# Refining a minibinder against a DUF5615 family PIN-like protein

The target was a bacterial DUF5615 family PIN-like protein.

Target sequence: MKILLDHNLDRRLKNSLSDFECWTTQEMGWSNAQNGELLSLAEVEGFAVLLTADANIKAQQNLSGRLISVLVLRALNNRLVTHIEMLEDVRSELSKIRKGEVVEIFHR

Starting binder sequence: NQQLERELERDYREADQAERRLQRARGEREQERRFERFLEAVRRYSRAYVRFKQNNQQQGGQLQQIDQKADYMFGVAAYYQKLFPRAAQ

This is the structural model for those sequences.
Amino acid sequence: MKILLDHNLDRRLKNSLSDFECWTTQEMGWSNAQNGELLSLAEVEGFAVLLTADANIKAQQNLSGRLISVLVLRALNNRLVTHIEMLEDVRSELSKIRKGEVVEIFHR
Amino acid sequence: NQQLERELERDYREADQAERRLQRARGEREQERRFERFLEAVRRYSRAYVRFKQNNQQQGGQLQQIDQKADYMFGVAAYYQKLFPRAAQ
């Protein structure tokens, strides 16, 4: 499963996801791609999941019929340590996420 | 620049040609093989597209036409990726 880290996430989060094939938008050269363009580029390159902190993506994008799914990290702050604390829940959701889903994970 | 635009146009044509070959394929094994070649061509086009955009960020109208062509090609690729899910990895 290939996972794309959106540019609103700390790139160091990749280091805590070494059990997956994980790429950043910066590594792909997609730092300026947003919304539908980012999803389309990711689908072409075979990404299964976009991991993002953008809470608005569920309302802004229709993922029905898309090949890629989105996991949204919802937290009071978006610091690296906060997102690391969420990774057990991320791994759980990755095992069951379906194509074209938007799933929100809340930091407790 | 002009070289990046030529590369973009070439890669688009190659992806389009690969699609035409895929459309003529007979049998599942041949279809999957030609789909893989088509997807490889689309990926080369996608990378040329990103390089072109990075070097031409302030040309609004021309970039809109290029963006529309890219959106179309990526949509075609997504359609075929749904038909060949094993080969799309």

All structures and binding outcomes here were predicted by a computational model, and none was measured in an experiment.

## Mutant 1

The binder received histidine in place of Arg47, which formed a salt bridge with target Glu45, and arginine in place of Ala78, which only grazed target Leu67. The mutant scored above the starting design, and both replacements were carried forward.

His47 hydrogen-bonded to Glu45. Arg78 packed against target Glu43, Arg66 and Leu67 and formed a salt bridge with Glu43, gains that probably outweighed its nearness to the positive Arg66.

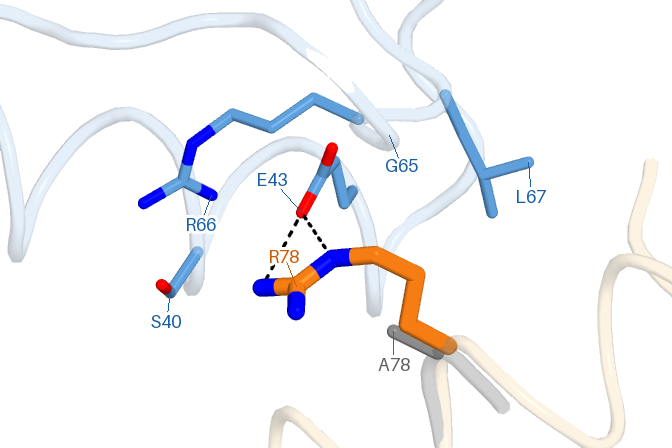
Arginine (orange) in place of Ala78 (gray), with target residues in blue, including Glu43, Arg66 and Leu67. In every panel, a dashed line is a polar contact in that particular model; only those that persist from model to model count as bonds in the text.

## Mutant 2

Helix 2 took glycine in place of Arg43 and alanine in place of Ser46. Arg43 had packed against target Val44 and Glu45, hydrogen-bonding to the former's backbone and pairing with the latter's charge. Ser46 had brushed target Leu41 and Glu45.

By the model, this mutant was far less likely to bind. It had no reliable placement, perhaps because glycine both removed the arginine contacts and loosened the helix.

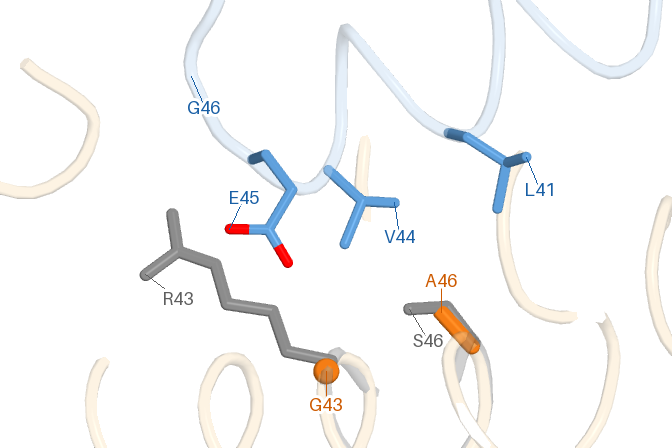
Glycine in place of Arg43 and alanine in place of Ser46, overlaid on the earlier pose near target Leu41, Val44 and Glu45.

## Mutant 3

Glutamine in place of Arg43, the partner of target Val44 and Glu45, came with leucine in place of Phe74, whose ring lay against target Ser40, Leu41 and Val44. The pair was predicted to weaken binding greatly.

The model settled on no clear arrangement. Losing the charge, the ring or both could have been responsible.

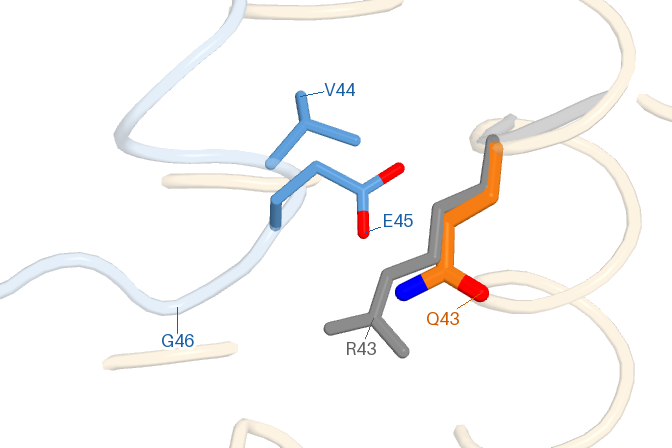
Glutamine in place of Arg43, overlaid on the earlier pose beside target Val44 and Glu45.

## Mutant 4

Methionine went in place of His47, which hydrogen-bonded to target Glu45, and leucine in place of Val50, which touched target Trp30 and Leu41. The mutant scored far below the best design so far.

Met47 left Glu45 for Trp30, Leu50 additionally reached target Ala33, and binder Gln54 met target Asn32. However, binder Tyr49 lost its hold on target Glu37. The added packing apparently did not repay the lost hydrogen bonds.

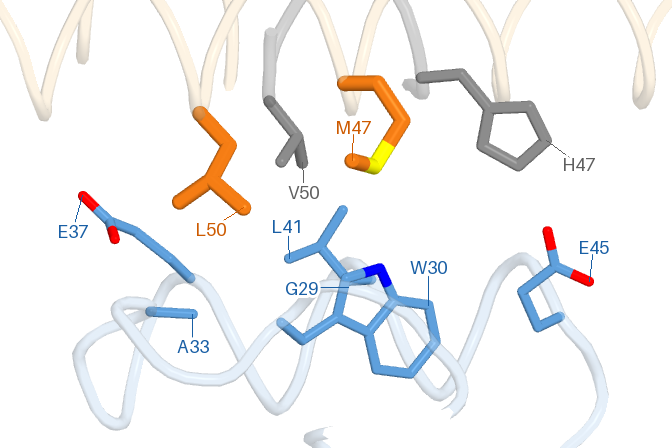
Leucine in place of Val50 and methionine in place of His47, with target Trp30, Ala33, Leu41 and Glu45.

## Mutant 5

This mutant had glycine in place of Val42 and methionine in place of Arg43. Both old residues had rested on target Val44, and Arg43 had also engaged target Glu45. A large destabilization of the complex was predicted.

No dependable pose emerged. Glycine offers no side chain for packing and methionine cannot make arginine's polar bonds, so either might have mattered.

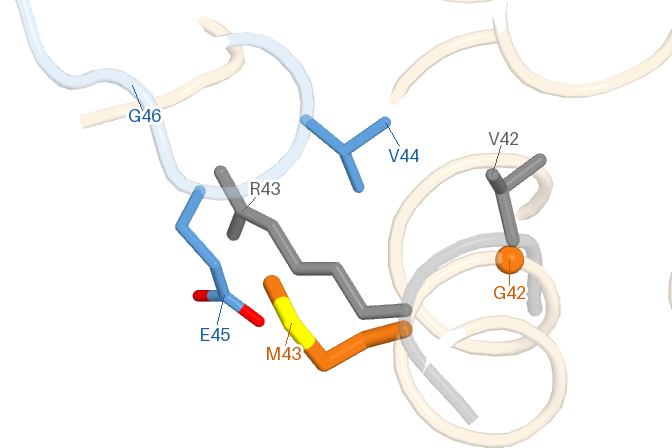
Methionine in place of Arg43 and glycine in place of Val42, overlaid on the earlier pose near target Val44 and Glu45.

## Mutant 6

Helix 3 received leucine in place of Phe74, which covered target Ser40, Leu41 and Val44, and arginine in place of Gln81, which touched target Leu67 and hydrogen-bonded to the backbone of target Glu43. The mutant underperformed badly in silico.

Arg81 stayed on Leu67 but bonded to the Val44 backbone instead. Binder Leu74, Val42 and Arg43 all lost Val44, although Ala77 now touched it. Disturbed packing around this valine was a likely cause.

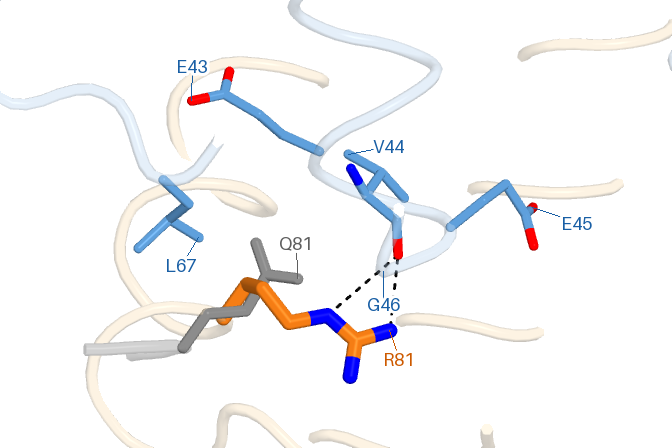
Arginine in place of Gln81, with target Glu43, Val44 and Leu67.

## Mutant 7

Phenylalanine was put in place of both Leu39, which skimmed target Val44, and Val42, which packed against it. The model judged binding much less likely.

It could not place the binder with confidence. Two bulky rings may have crowded the space around Val44.

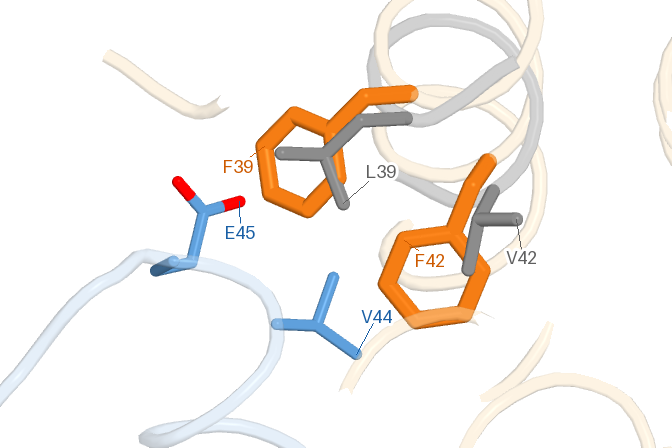
Phenylalanine in place of Val42 and Leu39, overlaid on the earlier pose beside target Val44 and Glu45.

## Mutant 8

Lysine in place of Arg43, which bonded to target Glu45 and the Val44 backbone, accompanied arginine in place of Tyr49, which packed against and hydrogen-bonded to target Glu37. Predicted binding weakened sharply.

Arg49 formed a salt bridge with Glu37, while Lys43 kept the packing but neither polar bond. Binder Phe74 and Arg78 also lost packing on target Leu41 and Glu43, respectively. Positive charge alone seemed insufficient at binder position 43, though Arg49 may have shared the blame.

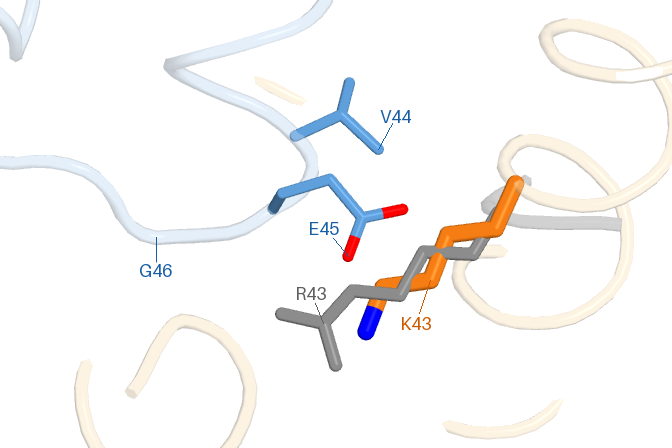
Lysine in place of Arg43, with target Val44 and Glu45.

## Mutant 9

The binder took methionine in place of Gln81 and alanine in place of Lys82. Both old residues had touched target Leu67, and they had hydrogen-bonded to the target backbone at Glu43 and Gly65, respectively. This mutant outperformed the best design so far in silico, and both replacements were kept.

Met81 packed against target Glu43, Val44 and Leu67, while Ala82 hardly reached Leu67. Covering this largely nonpolar patch was plausibly worth more than the backbone bonds.

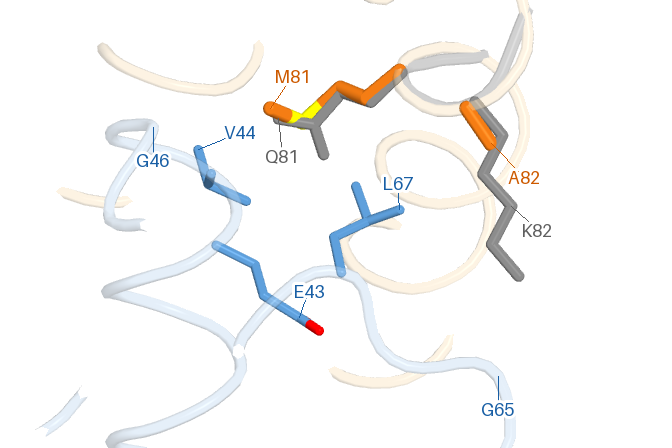
Methionine in place of Gln81 and alanine in place of Lys82, with target Glu43, Val44, Gly65 and Leu67.

## Mutant 10

Leucine went in place of both Ser46, in light contact with target Leu41, Val44 and Glu45, and Phe74, packed against target Ser40, Leu41 and Val44. The replacements were predicted to destabilize the complex severely.

Leu46 now covered Leu41 and Val44, but Leu74 retained only Ser40. Binder Val42 and Tyr49 lost their packing as well. Bulk added from helix 2 apparently could not substitute for the ring on helix 3.

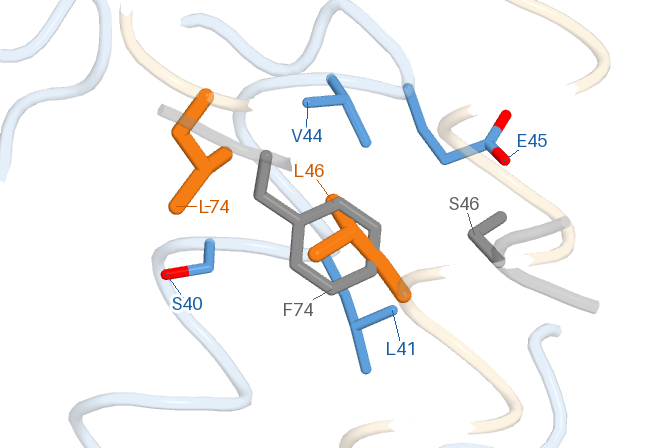
Leucine in place of Phe74 and Ser46, with target Ser40, Leu41 and Val44.

## Mutant 11

Glutamine in place of Arg43, which held target Val44 and Glu45, was combined with methionine in place of Arg78. Besides its packing and its salt bridge to target Glu43, Arg78 by now hydrogen-bonded to target Ser40. The mutant scored far below the best design so far.

Its position on the target was uncertain, possibly because both helices had lost a charge facing a glutamate.

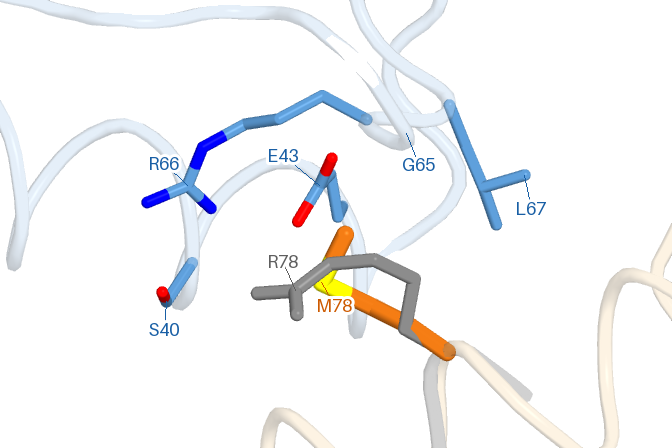
Methionine in place of Arg78, overlaid on the earlier pose near target Ser40, Glu43 and Leu67.

## Mutant 12

Tyrosine in place of Arg43 and phenylalanine in place of His47 altered the polar partners of target Glu45. Binding became far less likely, by the model.

No trustworthy pose was found. The rings may have left the glutamate's charge poorly compensated.

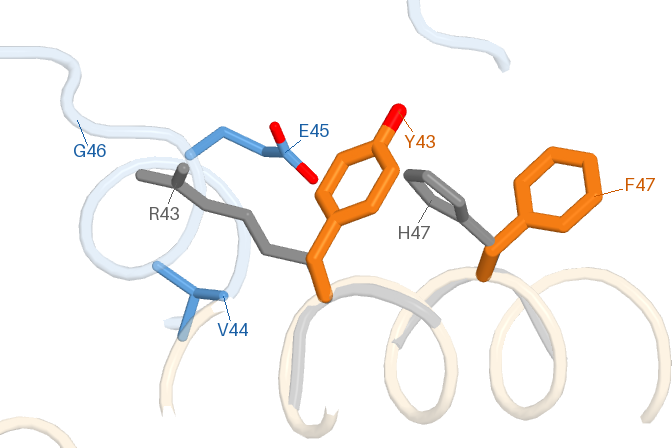
Tyrosine in place of Arg43 and phenylalanine in place of His47, overlaid on the earlier pose beside target Val44 and Glu45.

## Mutant 13

Tyrosine stood in place of both Phe74, which lay on target Ser40, Leu41 and Val44, and Arg78, which paired with target Glu43. In silico, the mutant underperformed by a wide margin.

The modelled arrangement was too uncertain to read. A hydroxyl on a mostly nonpolar surface and a missing salt bridge were both plausible costs.

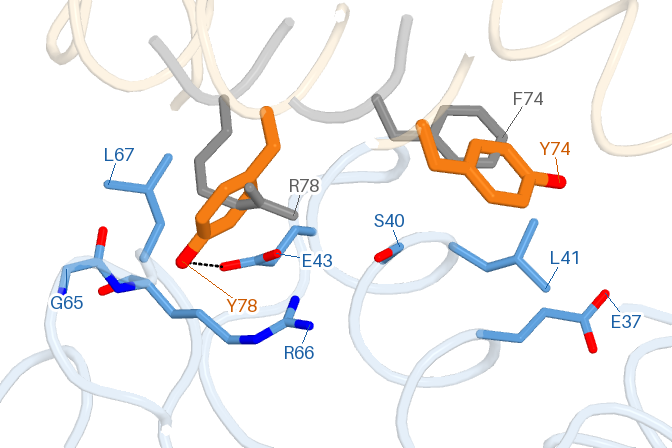
Tyrosine in place of Arg78 and Phe74, with target Ser40, Leu41, Glu43 and Leu67.

## Mutant 14

This mutant carried methionine in place of Arg43, which engaged target Val44 and Glu45, and arginine in place of Ala82, which scarcely met target Leu67. Much weaker binding was predicted.

The binder had no convincing placement. A charge added on helix 3 seemingly could not make up for one removed from helix 2.

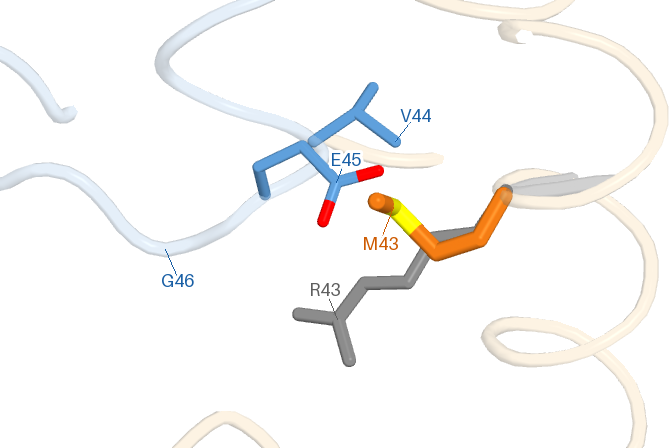
Methionine in place of Arg43, overlaid on the earlier pose near target Val44 and Glu45.

## Mutant 15

Proline went in place of Arg78, which contacted target Ser40, Glu43, Arg66 and Leu67, and threonine in place of Ala88, a loop residue grazing target Gly46. The complex was predicted to be strongly destabilized.

Pro78 kept only packing on Glu43 and Leu67, and Thr88 made no lasting contact. Binder Lys53 lost its salt bridge to target Glu37, and Phe74 left target Val44. Proline may have distorted helix 3 as well as removing polar bonds.

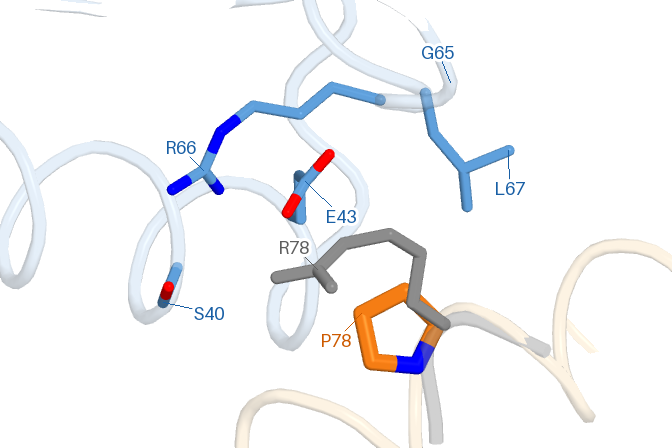
Proline in place of Arg78, with target Ser40, Glu43, Arg66 and Leu67.

## Mutant 16

Asparagine in place of Arg43 and tryptophan in place of Arg78 changed the salt-bridge partners of target Glu45 and Glu43, respectively. The result scored far below the best design so far.

The binder adopted a different pose, in which neither new residue steadily touched the target. This suggested that one or both arginines had helped set its orientation.

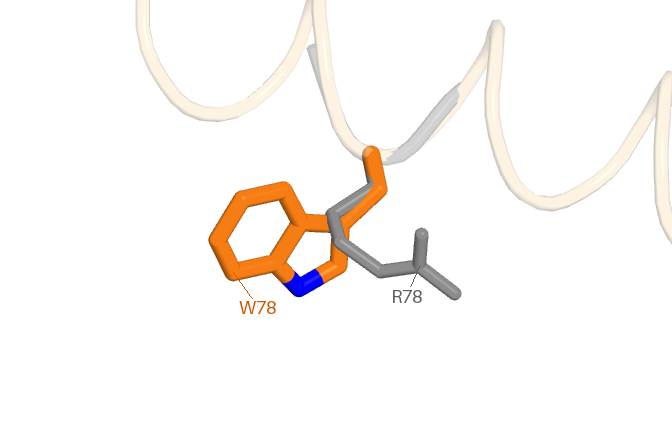
Tryptophan in place of Arg78, with the old binder overlaid on the new pose and no target residue near enough to draw.

## Mutant 17

The binder received lysine in place of Arg43, paired with target Glu45, and histidine in place of Arg78, paired with target Glu43. The model rated it much less likely to bind.

It gave no reliable pose. Lysine lacks arginine's broad hydrogen-bonding group, and histidine is shorter and mostly neutral, so even these related residues were probably poor substitutes.

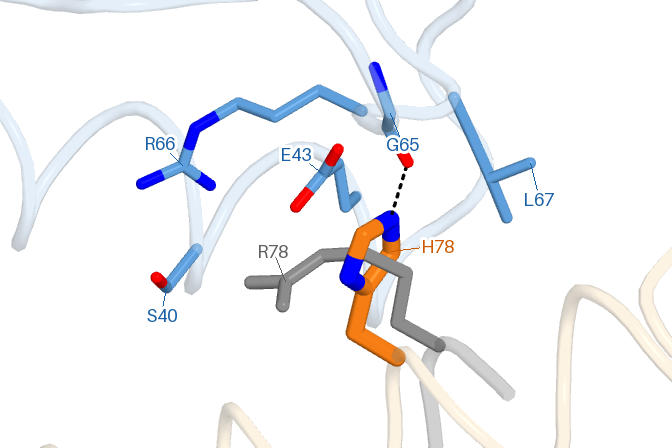
Histidine in place of Arg78, with target Ser40, Glu43, Arg66 and Leu67.

## Mutant 18

Tyrosine was introduced in place of both Arg78 and Met81, which shared target Glu43 and Leu67 as packing partners. The pair was predicted to weaken binding greatly.

The resulting geometry was uncertain. Rings on successive helical turns may have been too bulky, and neither could supply a salt bridge.

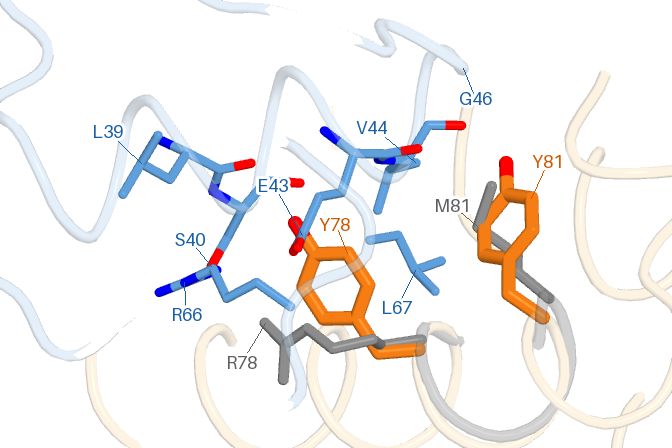
Tyrosine in place of Arg78 and Met81, overlaid on the earlier pose near target Glu43, Val44 and Leu67.

## Mutant 19

Arginine returned in place of His47, which hydrogen-bonded to target Glu45, alongside asparagine in place of Gln54, which bonded to the backbone of target Gly29. These replacements were predicted to stabilize the complex, and both were kept.

Arg47 regained its salt bridge with Glu45, while binder Arg43 lost its own. Asn54 preserved the Gly29 bond and added a hydrogen bond to target Asn32. That bond may have helped, although neither replacement was tested alone.

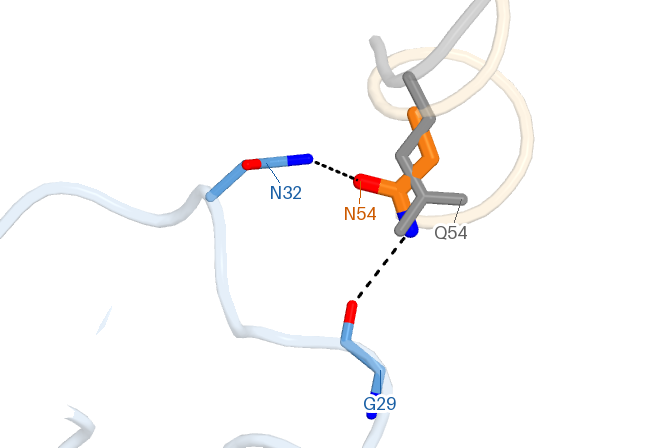
Asparagine in place of Gln54, with target Gly29 and Asn32.

## What the predictions favored

Mutant 19 was the best design overall: NQQLERELERDYREADQAERRLQRARGEREQERRFERFLEAVRRYSRAYVRFKNNNQQQGGQLQQIDQKADYMFGVARYYMALFPRAAQ

It scored far above the start and had a confidently predicted interface. It carried asparagine in place of Gln54, arginine in place of Ala78, methionine in place of Gln81 and alanine in place of Lys82.

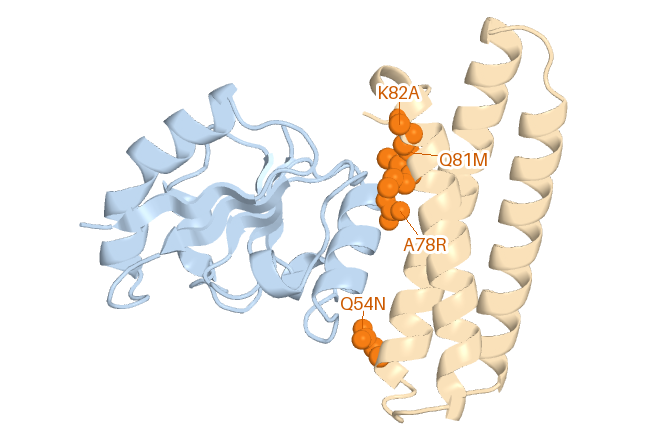
The final complex, with the target pale blue, the binder pale orange and side chains that differ from the start as orange spheres.

The predictions favored a closely fitted nonpolar center. Binder Val42, Phe74 and Met81 surrounded target Val44, with Met81 extending to target Leu67, while binder Val50 covered target Trp30 and Leu41. This suggested compact side chains at binder positions 42 and 50, phenylalanine at 74, and a flexible nonpolar chain at 81.

Around that center, the model preferred polar partners for the target's glutamates: binder Arg47 for Glu45, Arg78 for Glu43, and Tyr49 and Lys53 for Glu37. Binder Arg43 hydrogen-bonded to the backbone of target Val44, and the short amide of Asn54 suited the target loop at Gly29 and Asn32.

Because replacements came in pairs, individual effects remained inferences. Still, every mutant that gave up binder Arg43, Phe74 or Arg78 scored far lower, even with a similar substitute. The predictions favored keeping those residues and avoiding glycine or proline in the contact helices, extra aromatic bulk, and new packing that displaced the contacts around target Val44 and Glu37.